# Mutating a minibinder against a Bradyrhizobium protein

The target was a twin-arginine translocation signal domain-containing protein from Bradyrhizobium.

Target sequence: MSNAVTPGATVTLAQNLIDSPTTKPSRRAFLSAAVFAAAGTALSAGDGVAVEGKPDPIFAVIERHRAAYAAYDATLGEDELEERIPFELRQSSFFDAQRGDPHWRVPTDHPDWIAHIEESARAQCEEEEAATELVSTEGLTPAGAVALLAYARDREDRGDQWPNFEEGSWLYLMLCRAVEALAVSA

Starting binder sequence: MLTKEEIREILRKIRIKLYEIGKESDVEEMKKKGEEVFQDVEEFRKYLDEPEKRKLRRIFYRFIFYVRKR

Modelled complex:
């Protein structure tokens, strides 16, 4: 593919994408209100495990996901790789690797590029498994529900993405878990 | 010319586009349409700073892993 900047193609894509606006005020308002009902964001450090109230596993799940996401994000820096690896040595196919095609590797690619694809894939899988635990942990305490909602709000504030290609978004599923816990406490 | 605000909106819309592709296509169609989006944004990447490039990479890698899990 040529490196020519074609303003028409770039502008056309940008214009099509801009013409489909999205709004998020209801999610922010709901998350803020739910978190405010508790002690706020003090549980982000993972030390908010309920003492006397039975072990609530959600606190450990939150910390495990926080760590897995940070590790995954650390694999995504590409400026160093693009600076030292010419494009001709970065031809291996992301999509073929993801489909399990054994020919996804271009044998002449730089080995650091191939390793980058493999490590990012491994780290993403671990992050998604940890995120799945967030929505699969049942029986939250009210303190655990607050912690989960505060974690979700903090991630929304940073623009961090959830795995959102399953039926129902991760955020929706976490809200369901939290509503169940808070409804019992009401 | 793209402002920082337009860049952020384009990134969000790329994510939404791939989400729609992931819901409406079988696996082979998802791969094809996803690759088309990847090629369409190749020149866009040249205007991104490092945090924006990482966000674009996250968007595509999540889509790629979603295709694999199907």
């Amino acid at each position: 593919m040529s490196n020519a900047v074609t303003p028409g193609a770039t502008v056309t894509l940008a214009q099509n994408l801009i013409d489909s606006p999205t709004t998020k005020p209801s999610r922010r308002a709901f998350l803020s209100a739910a978190v405010f009902a508790a002690a706020g964001t003090a549980l982000s450090a993972g030390d908010g495990v309920a003492v006397e109230g039975k072990p609530d596993p959600i606190f450990a799940v939150i910390e495990r996901h926080r760590a897995a996401y940070a590790a995954y994000d650390a694999t995504l820096g590409e400026d160093e790789l693009e600076e030292r690896i010419p494009f001709e040595l970065r031809q291996s196919s992301f999509f073929d690797a993801q489909r399990g095609d054994p020919h996804w590797r271009v044998p002449t690619d730089h080995p650091d590029w191939i390793a980058h694809i493999e490590e990012s894939a491994r780290a993403q899988c671990e992050e998604e498994e940890a995120a799945t635990e967030l929505v699969s942990t049942e029986g939250l305490t009210p303190a655990g529900a607050v912690a989960l909602l505060a974690y979700a709000r903090d991630r929304e504030d940073r623009g961090d993405q959830w795995p959102n290609f399953e039926e129902g978004s991760w955020l929706y599923l976490m809200l369901c878990r939290a509503v169940e816990a808070l409804a019992v406490s009401a | 010319m793209l402002t920082k605000e337009e860049i952020r909106e384009i990134l969000r819309k790329i994510r939404i586009k791939l989400y729609e592709i992931g819901k409406e296509s079988d696996v082979e169609e998802m791969k094809k349409k996803g690759e088309e989006v990847f090629q369409d944004v190749e020149e866009f990447r040249k205007y991104l700073d490092e945090p924006e490039k990482r966000k674009l990479r996250r968007i595509f890698y999540r889509f790629i892993f979603y295709v694999r899990k199907r």

All structures and binding outcomes here were computed, and none rests on an experimental measurement.

## Candidate 1: R45->M/I64->K

The binder's R45, in helix 2, became methionine, and I64, in helix 3, became lysine. Their original partners were unknown, since the starting design could not be placed reliably on the target. The pair was predicted to weaken binding. The mutant's placement was also uncertain, so contacts offered no explanation, and the starting design remained the current lead.

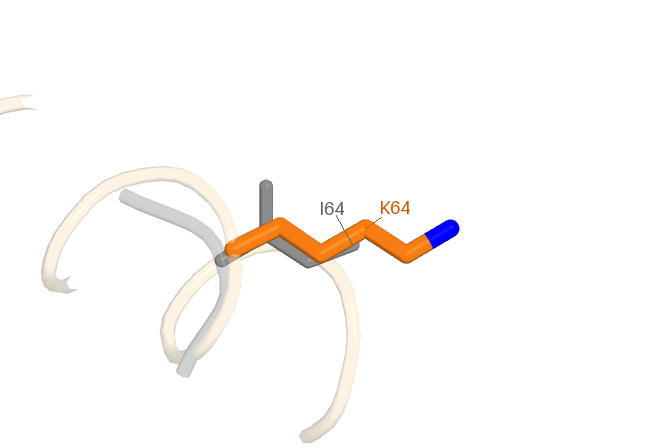
I64->K, with the old binder overlaid on the new pose, the old side chain gray and the new orange; target residues, blue in other close-ups, were too distant to draw. Only one of the repeated predictions is pictured each time, with dashes for its possible hydrogen bonds; the description keeps to bonds found in a majority of the models.

## Candidate 2: R57->D

This mutation reversed a charge in helix 3, at a residue with no assignable partners. Predicted binding weakened. The position may have preferred a positive side chain, but there was no dependable pose to confirm that.

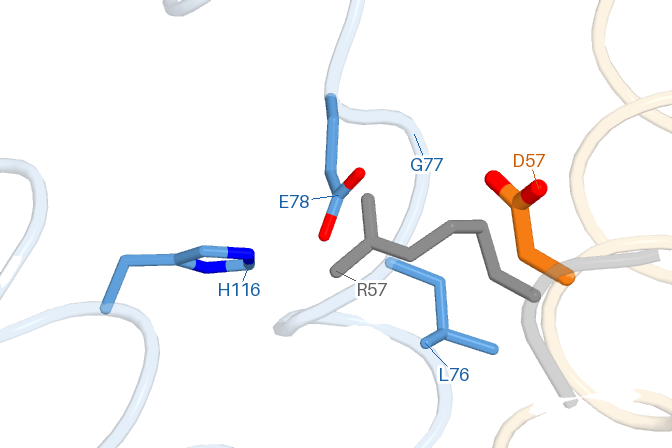
R57->D with target residues L76, G77, E78 and H116.

## Candidate 3: K55->N/Y66->L

Helix 3 gave up a positive charge and an aromatic ring, neither with known contacts. Together the mutations were predicted to weaken binding. The complex stayed unresolved, and neither change could be singled out.

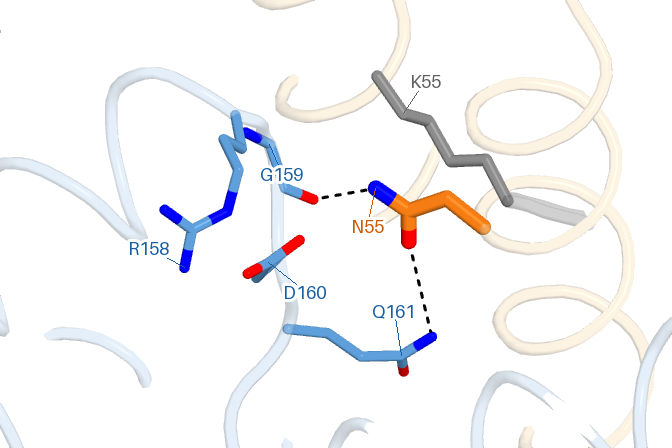
K55->N with target residues R158, G159, D160 and Q161.

## Candidate 4: E6->L/F38->I

Branched hydrophobic residues replaced E6 in helix 1 and F38 in helix 2, whose partners were likewise undetermined. Modelled binding weakened, for reasons the uncertain structure could not reveal.

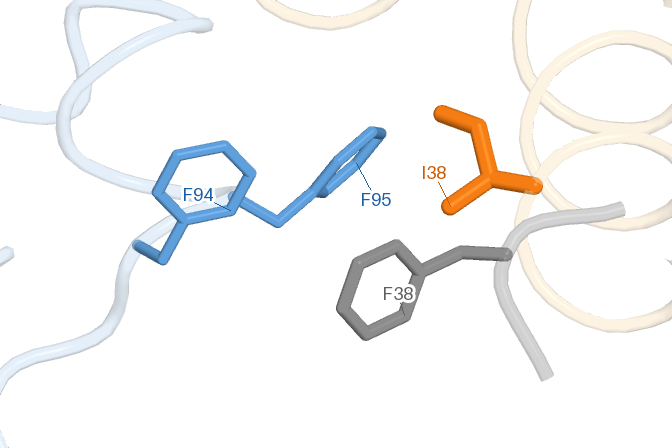
F38->I with target residues F94 and F95.

## Candidate 5: R68->M

Near the end of helix 3, R68, which had no established contacts, became an uncharged but still long methionine. Predicted binding was essentially unchanged. The charge seemed dispensable here, although the pose remained doubtful, and the mutation was not kept.

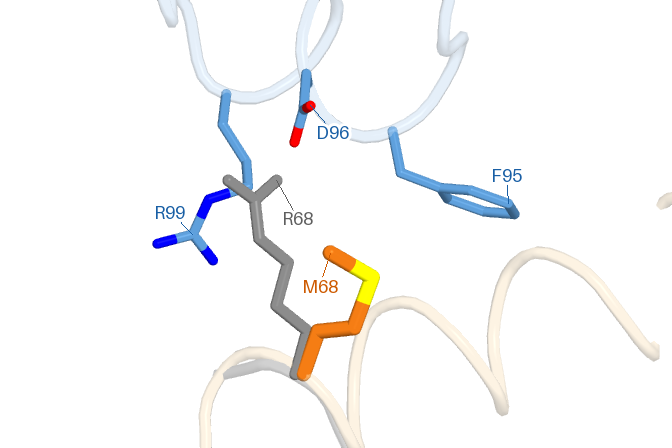
R68->M, with the old binder overlaid on the new pose, beside target residues F95, D96 and R99.

## Candidate 6: L2->I/K53->L

Loop residue L2 became its isomer isoleucine, and K53 in helix 3 became leucine. What either had touched was unknown. The combination was expected to weaken binding, and with no trustworthy pose the cause stayed open.

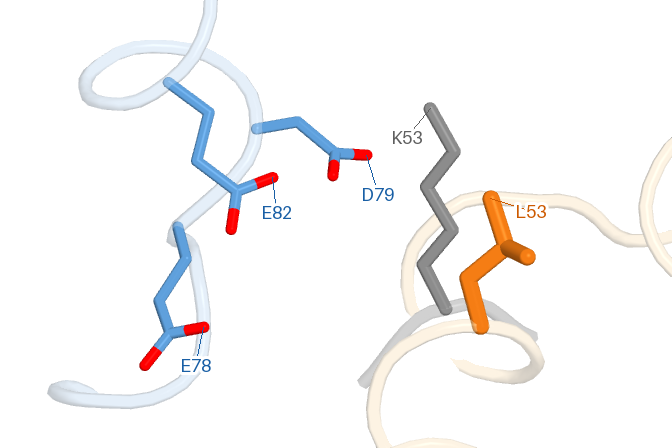
K53->L with target residues E78, D79 and E82.

## Candidate 7: Y61->R

In helix 3 of the starting design, Y61, another residue without assignable contacts, became arginine. This was predicted to strengthen binding greatly, and the candidate became the current lead.

The binder now adopted a credible pose. R61 formed a salt bridge with target E78, hydrogen-bonded to target Y72 and S120, and lay against target L76, F94 and F95. Arginine probably suited this mixed surface because its hydrocarbon stem could rest on nonpolar groups while its charged tip reached polar ones.

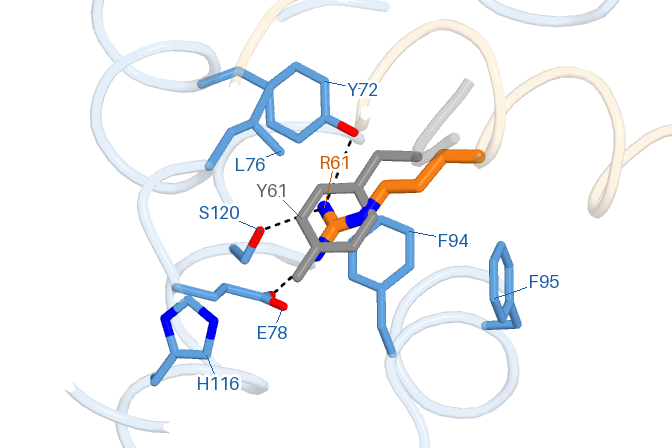
Y61->R with target residues Y72, L76, E78, F94, F95, H116 and S120.

## Candidate 8: R62->T/R68->A

Two arginines in helix 3 gave way to smaller residues. R62 had contacted target Q161, F165 and E167, forming a salt bridge with the last and hydrogen bonds to the target backbone at N164 and F165. R68 had rested on target F95 and paired with target D96. Predicted binding strengthened, and both mutations were carried forward.

T62 touched target N164, while A68 fitted against target F95, Q98 and R99. Elsewhere, binder R15 gained contact with target F165 and the binder's K55 backbone bonded to target Q161, although R61 lost target Y72 and L76. Smaller side chains may have let the helix settle more favorably despite the lost salt bridges, but their separate contributions were unknown.

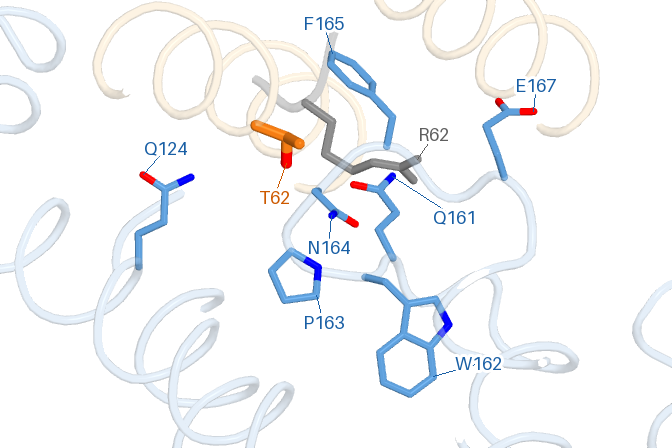
R62->T with target residues Q124, Q161, W162, P163, N164, F165 and E167.

## Candidate 9: R8->K

In helix 1, R8, which sat near the like charge of target R28, became lysine. The exchange was predicted to weaken binding and was discarded. K8 only grazed target D157. Moving away from a repelling charge would ordinarily help, so the contacts did not account for the loss.

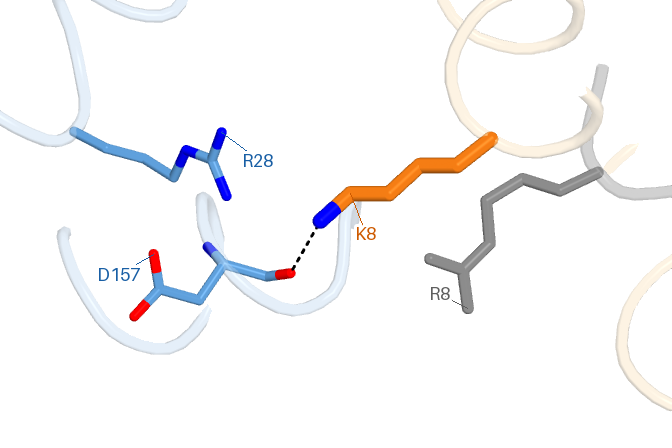
R8->K with target residues R28 and D157.

## Candidate 10: R61->H

Histidine replaced R61 in helix 3. The arginine had paired with target E78, leaned on target F94 and hydrogen-bonded to target S120, with a backbone bond to target Q124. Computed binding weakened, so R61 stayed.

H61 kept the target F94 and Q124 contacts, touched target L76 and bonded to target Y72, but lost the links to E78 and S120. Like the original tyrosine, the mostly neutral histidine probably could not substitute for a long, positive side chain.

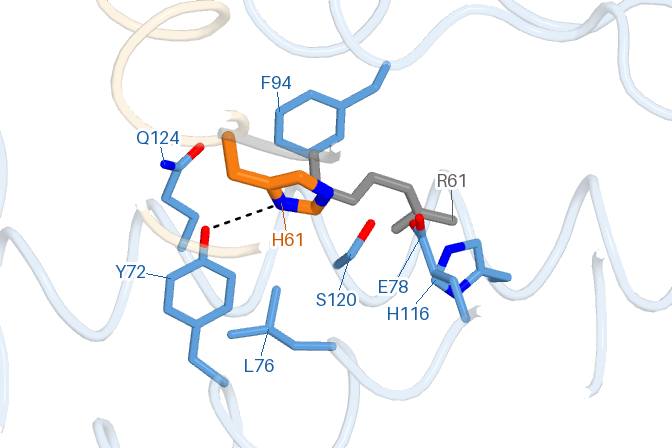
R61->H with target residues Y72, L76, E78, F94, H116, S120 and Q124.

## Candidate 11: R58->M/F65->R

Both mutations fell in helix 3. R58 had lain among target Y69, Y72, L76 and Q161, hydrogen-bonding to Y69 and pairing with target E127. F65 had contacted target Q98, Q124 and E128. The pair was predicted to strengthen binding and entered the current lead.

M58 gave up the polar bonds but kept the packing and added target D73. R65 stayed against target Q98 and Q124, gaining a hydrogen bond to Q98 and a salt bridge with target E128. Binder R15 also bonded to target Q161, and R61 regained target L76. Methionine plausibly matched a largely nonpolar pocket and arginine a polar, acidic patch, though neither was tested alone.

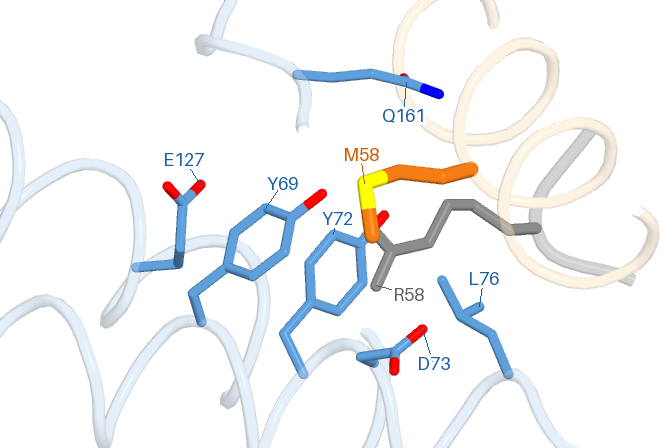
R58->M with target residues Y69, Y72, D73, L76, E127 and Q161.

## Candidate 12: R15->N/I64->H

R15 in helix 1 became asparagine, and I64 in helix 3 became histidine. R15 had stretched along target Q161, F165 and E167, with hydrogen bonds to Q161 and the target W162 backbone and a salt bridge to E167. I64 had covered target F94 and F95. Predicted binding weakened sharply, and both mutations were dropped.

N15 retained only the hydrogen bond to target Q161, and H64 touched only target F95. Asparagine probably lacked the necessary reach and charge, while histidine fitted the aromatic patch less well. This candidate alone could not divide the loss between them.

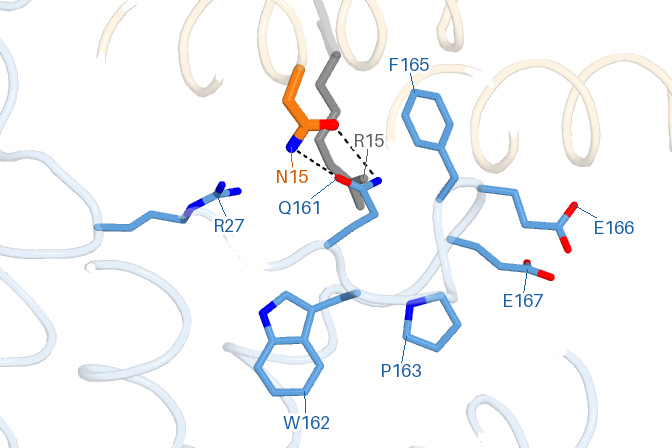
R15->N with target residues including Q161, W162, F165 and E167.

## Candidate 13: Y19->N/T62->R

Y19 in helix 1, which had rested on target F165, became asparagine. T62 in helix 3, which had touched target N164 and F165, reverted to arginine. Predicted binding held about level, and the current lead stood.

N19 still met target F165. R62 paired with target E127, bonded to the target backbone at Q161 and W162, and contacted both residues and P163, while binder D40 lost target L13. The mutations may have been individually neutral or may have offset each other.

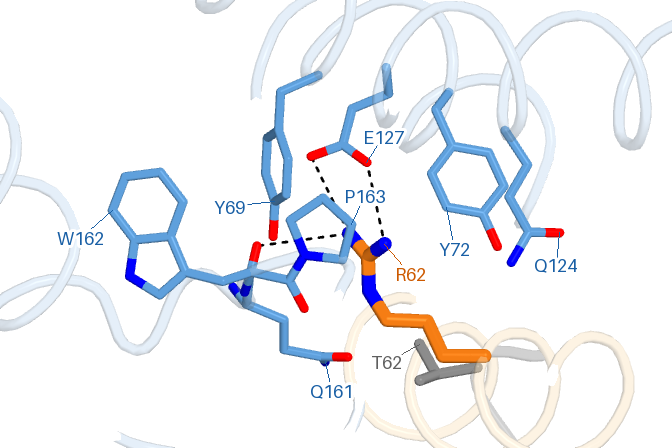
T62->R with target residues including E127, Q161, W162 and P163.

## Candidate 14: R8->K

Lysine again replaced R8 in helix 1, which still lay near target R28 but now also bonded to the backbone of target D157. Modelled binding was about the same, and R8 was retained.

K8 preserved both features, and binder I10 gained contact with target A14. Keeping the backbone bond may explain the contrast with candidate 9, suggesting that even a conservative mutation depended on its background.

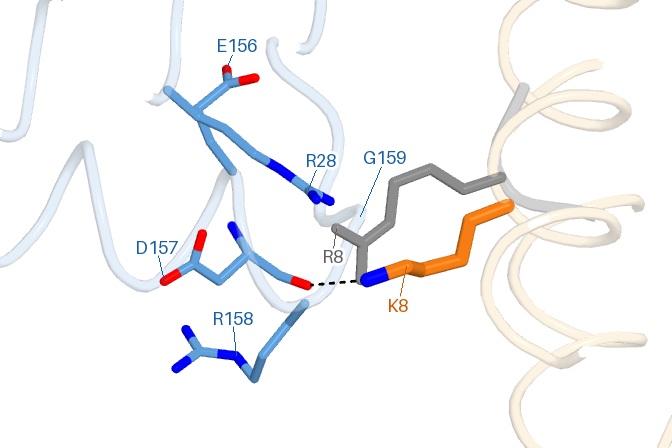
R8->K with target residues R28, E156, D157, R158 and G159.

## Candidate 15: I64->H

Here histidine replaced only I64, the helix 3 residue lying across target F94 and F95. The mutation was predicted to weaken binding and was not adopted.

H64 again touched only target F95, and the binder shifted. Its R15 traded hydrogen bonds to target Q161 and W162 for a salt bridge with target E156 and a bond to the target D160 backbone. Hydrophobic contact with both rings probably helped hold the pose. The loss was smaller than in candidate 12, implying that R15->N had added harm there.

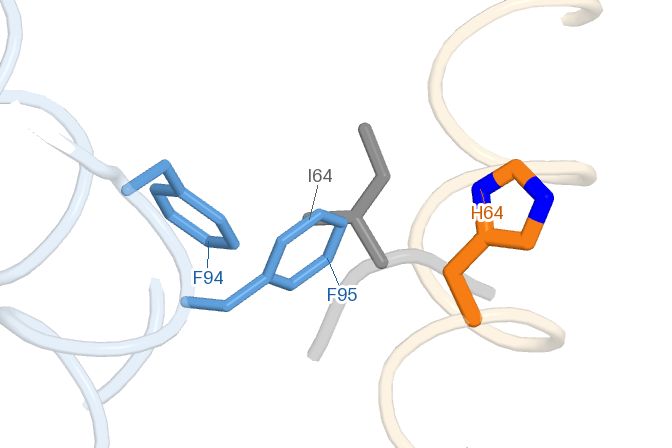
I64->H with target residues F94 and F95.

## The resulting design

Candidate 11 was the best overall, carrying R58->M/Y61->R/R62->T/F65->R/R68->A. It had a confidently modelled interface and was predicted to bind far more strongly than the starting design.

Final binder sequence: MLTKEEIREILRKIRIKLYEIGKESDVEEMKKKGEEVFQDVEEFRKYLDEPEKRKLRMIFRTFIRYVAKR

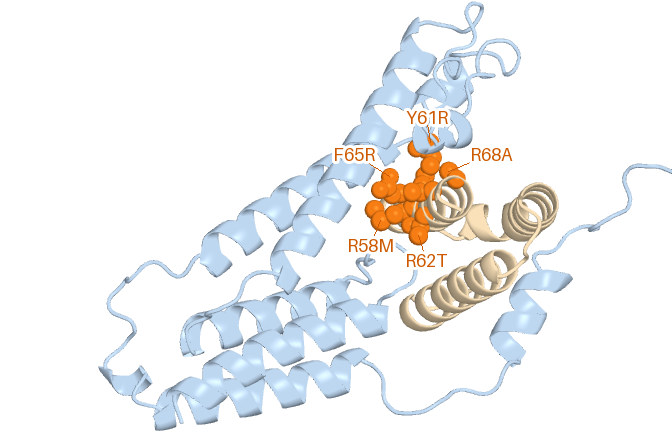
The whole final complex, with the target pale blue, the binder pale orange and side chains that differ from the start as orange spheres.

## What this target wanted from a binder

The predictions favored an interface built mainly on binder helix 3. The clearest preference was for arginine at 61, which in the final model lay against target L76 and F94 and bonded to target S120. Hydrophobic isoleucine at 64 suited target F94 and F95. Methionine at 58, beside target Y69 and Y72, and arginine at 65, opposite target E128, were favored as a pair. So were small residues at 62 and 68, although arginine at 62 was tolerated alongside Y19->N.

Positive binder residues met other acidic groups: R54 paired with target D73, R45 with target D79, and R57 with target D79 and E82. From helix 1, the long R15 reached target E167 and joined binder L18, Y19, T62, F63 and Y66 around target F165.

The predictions argued against tyrosine or histidine at 61, histidine at 64, aspartate at 57 and probably a short, neutral residue at 15, while lysine at 8 offered no gain. Overall, they favored nonpolar packing on the target's aromatic patches, bordered by long, positive side chains able to reach its acids.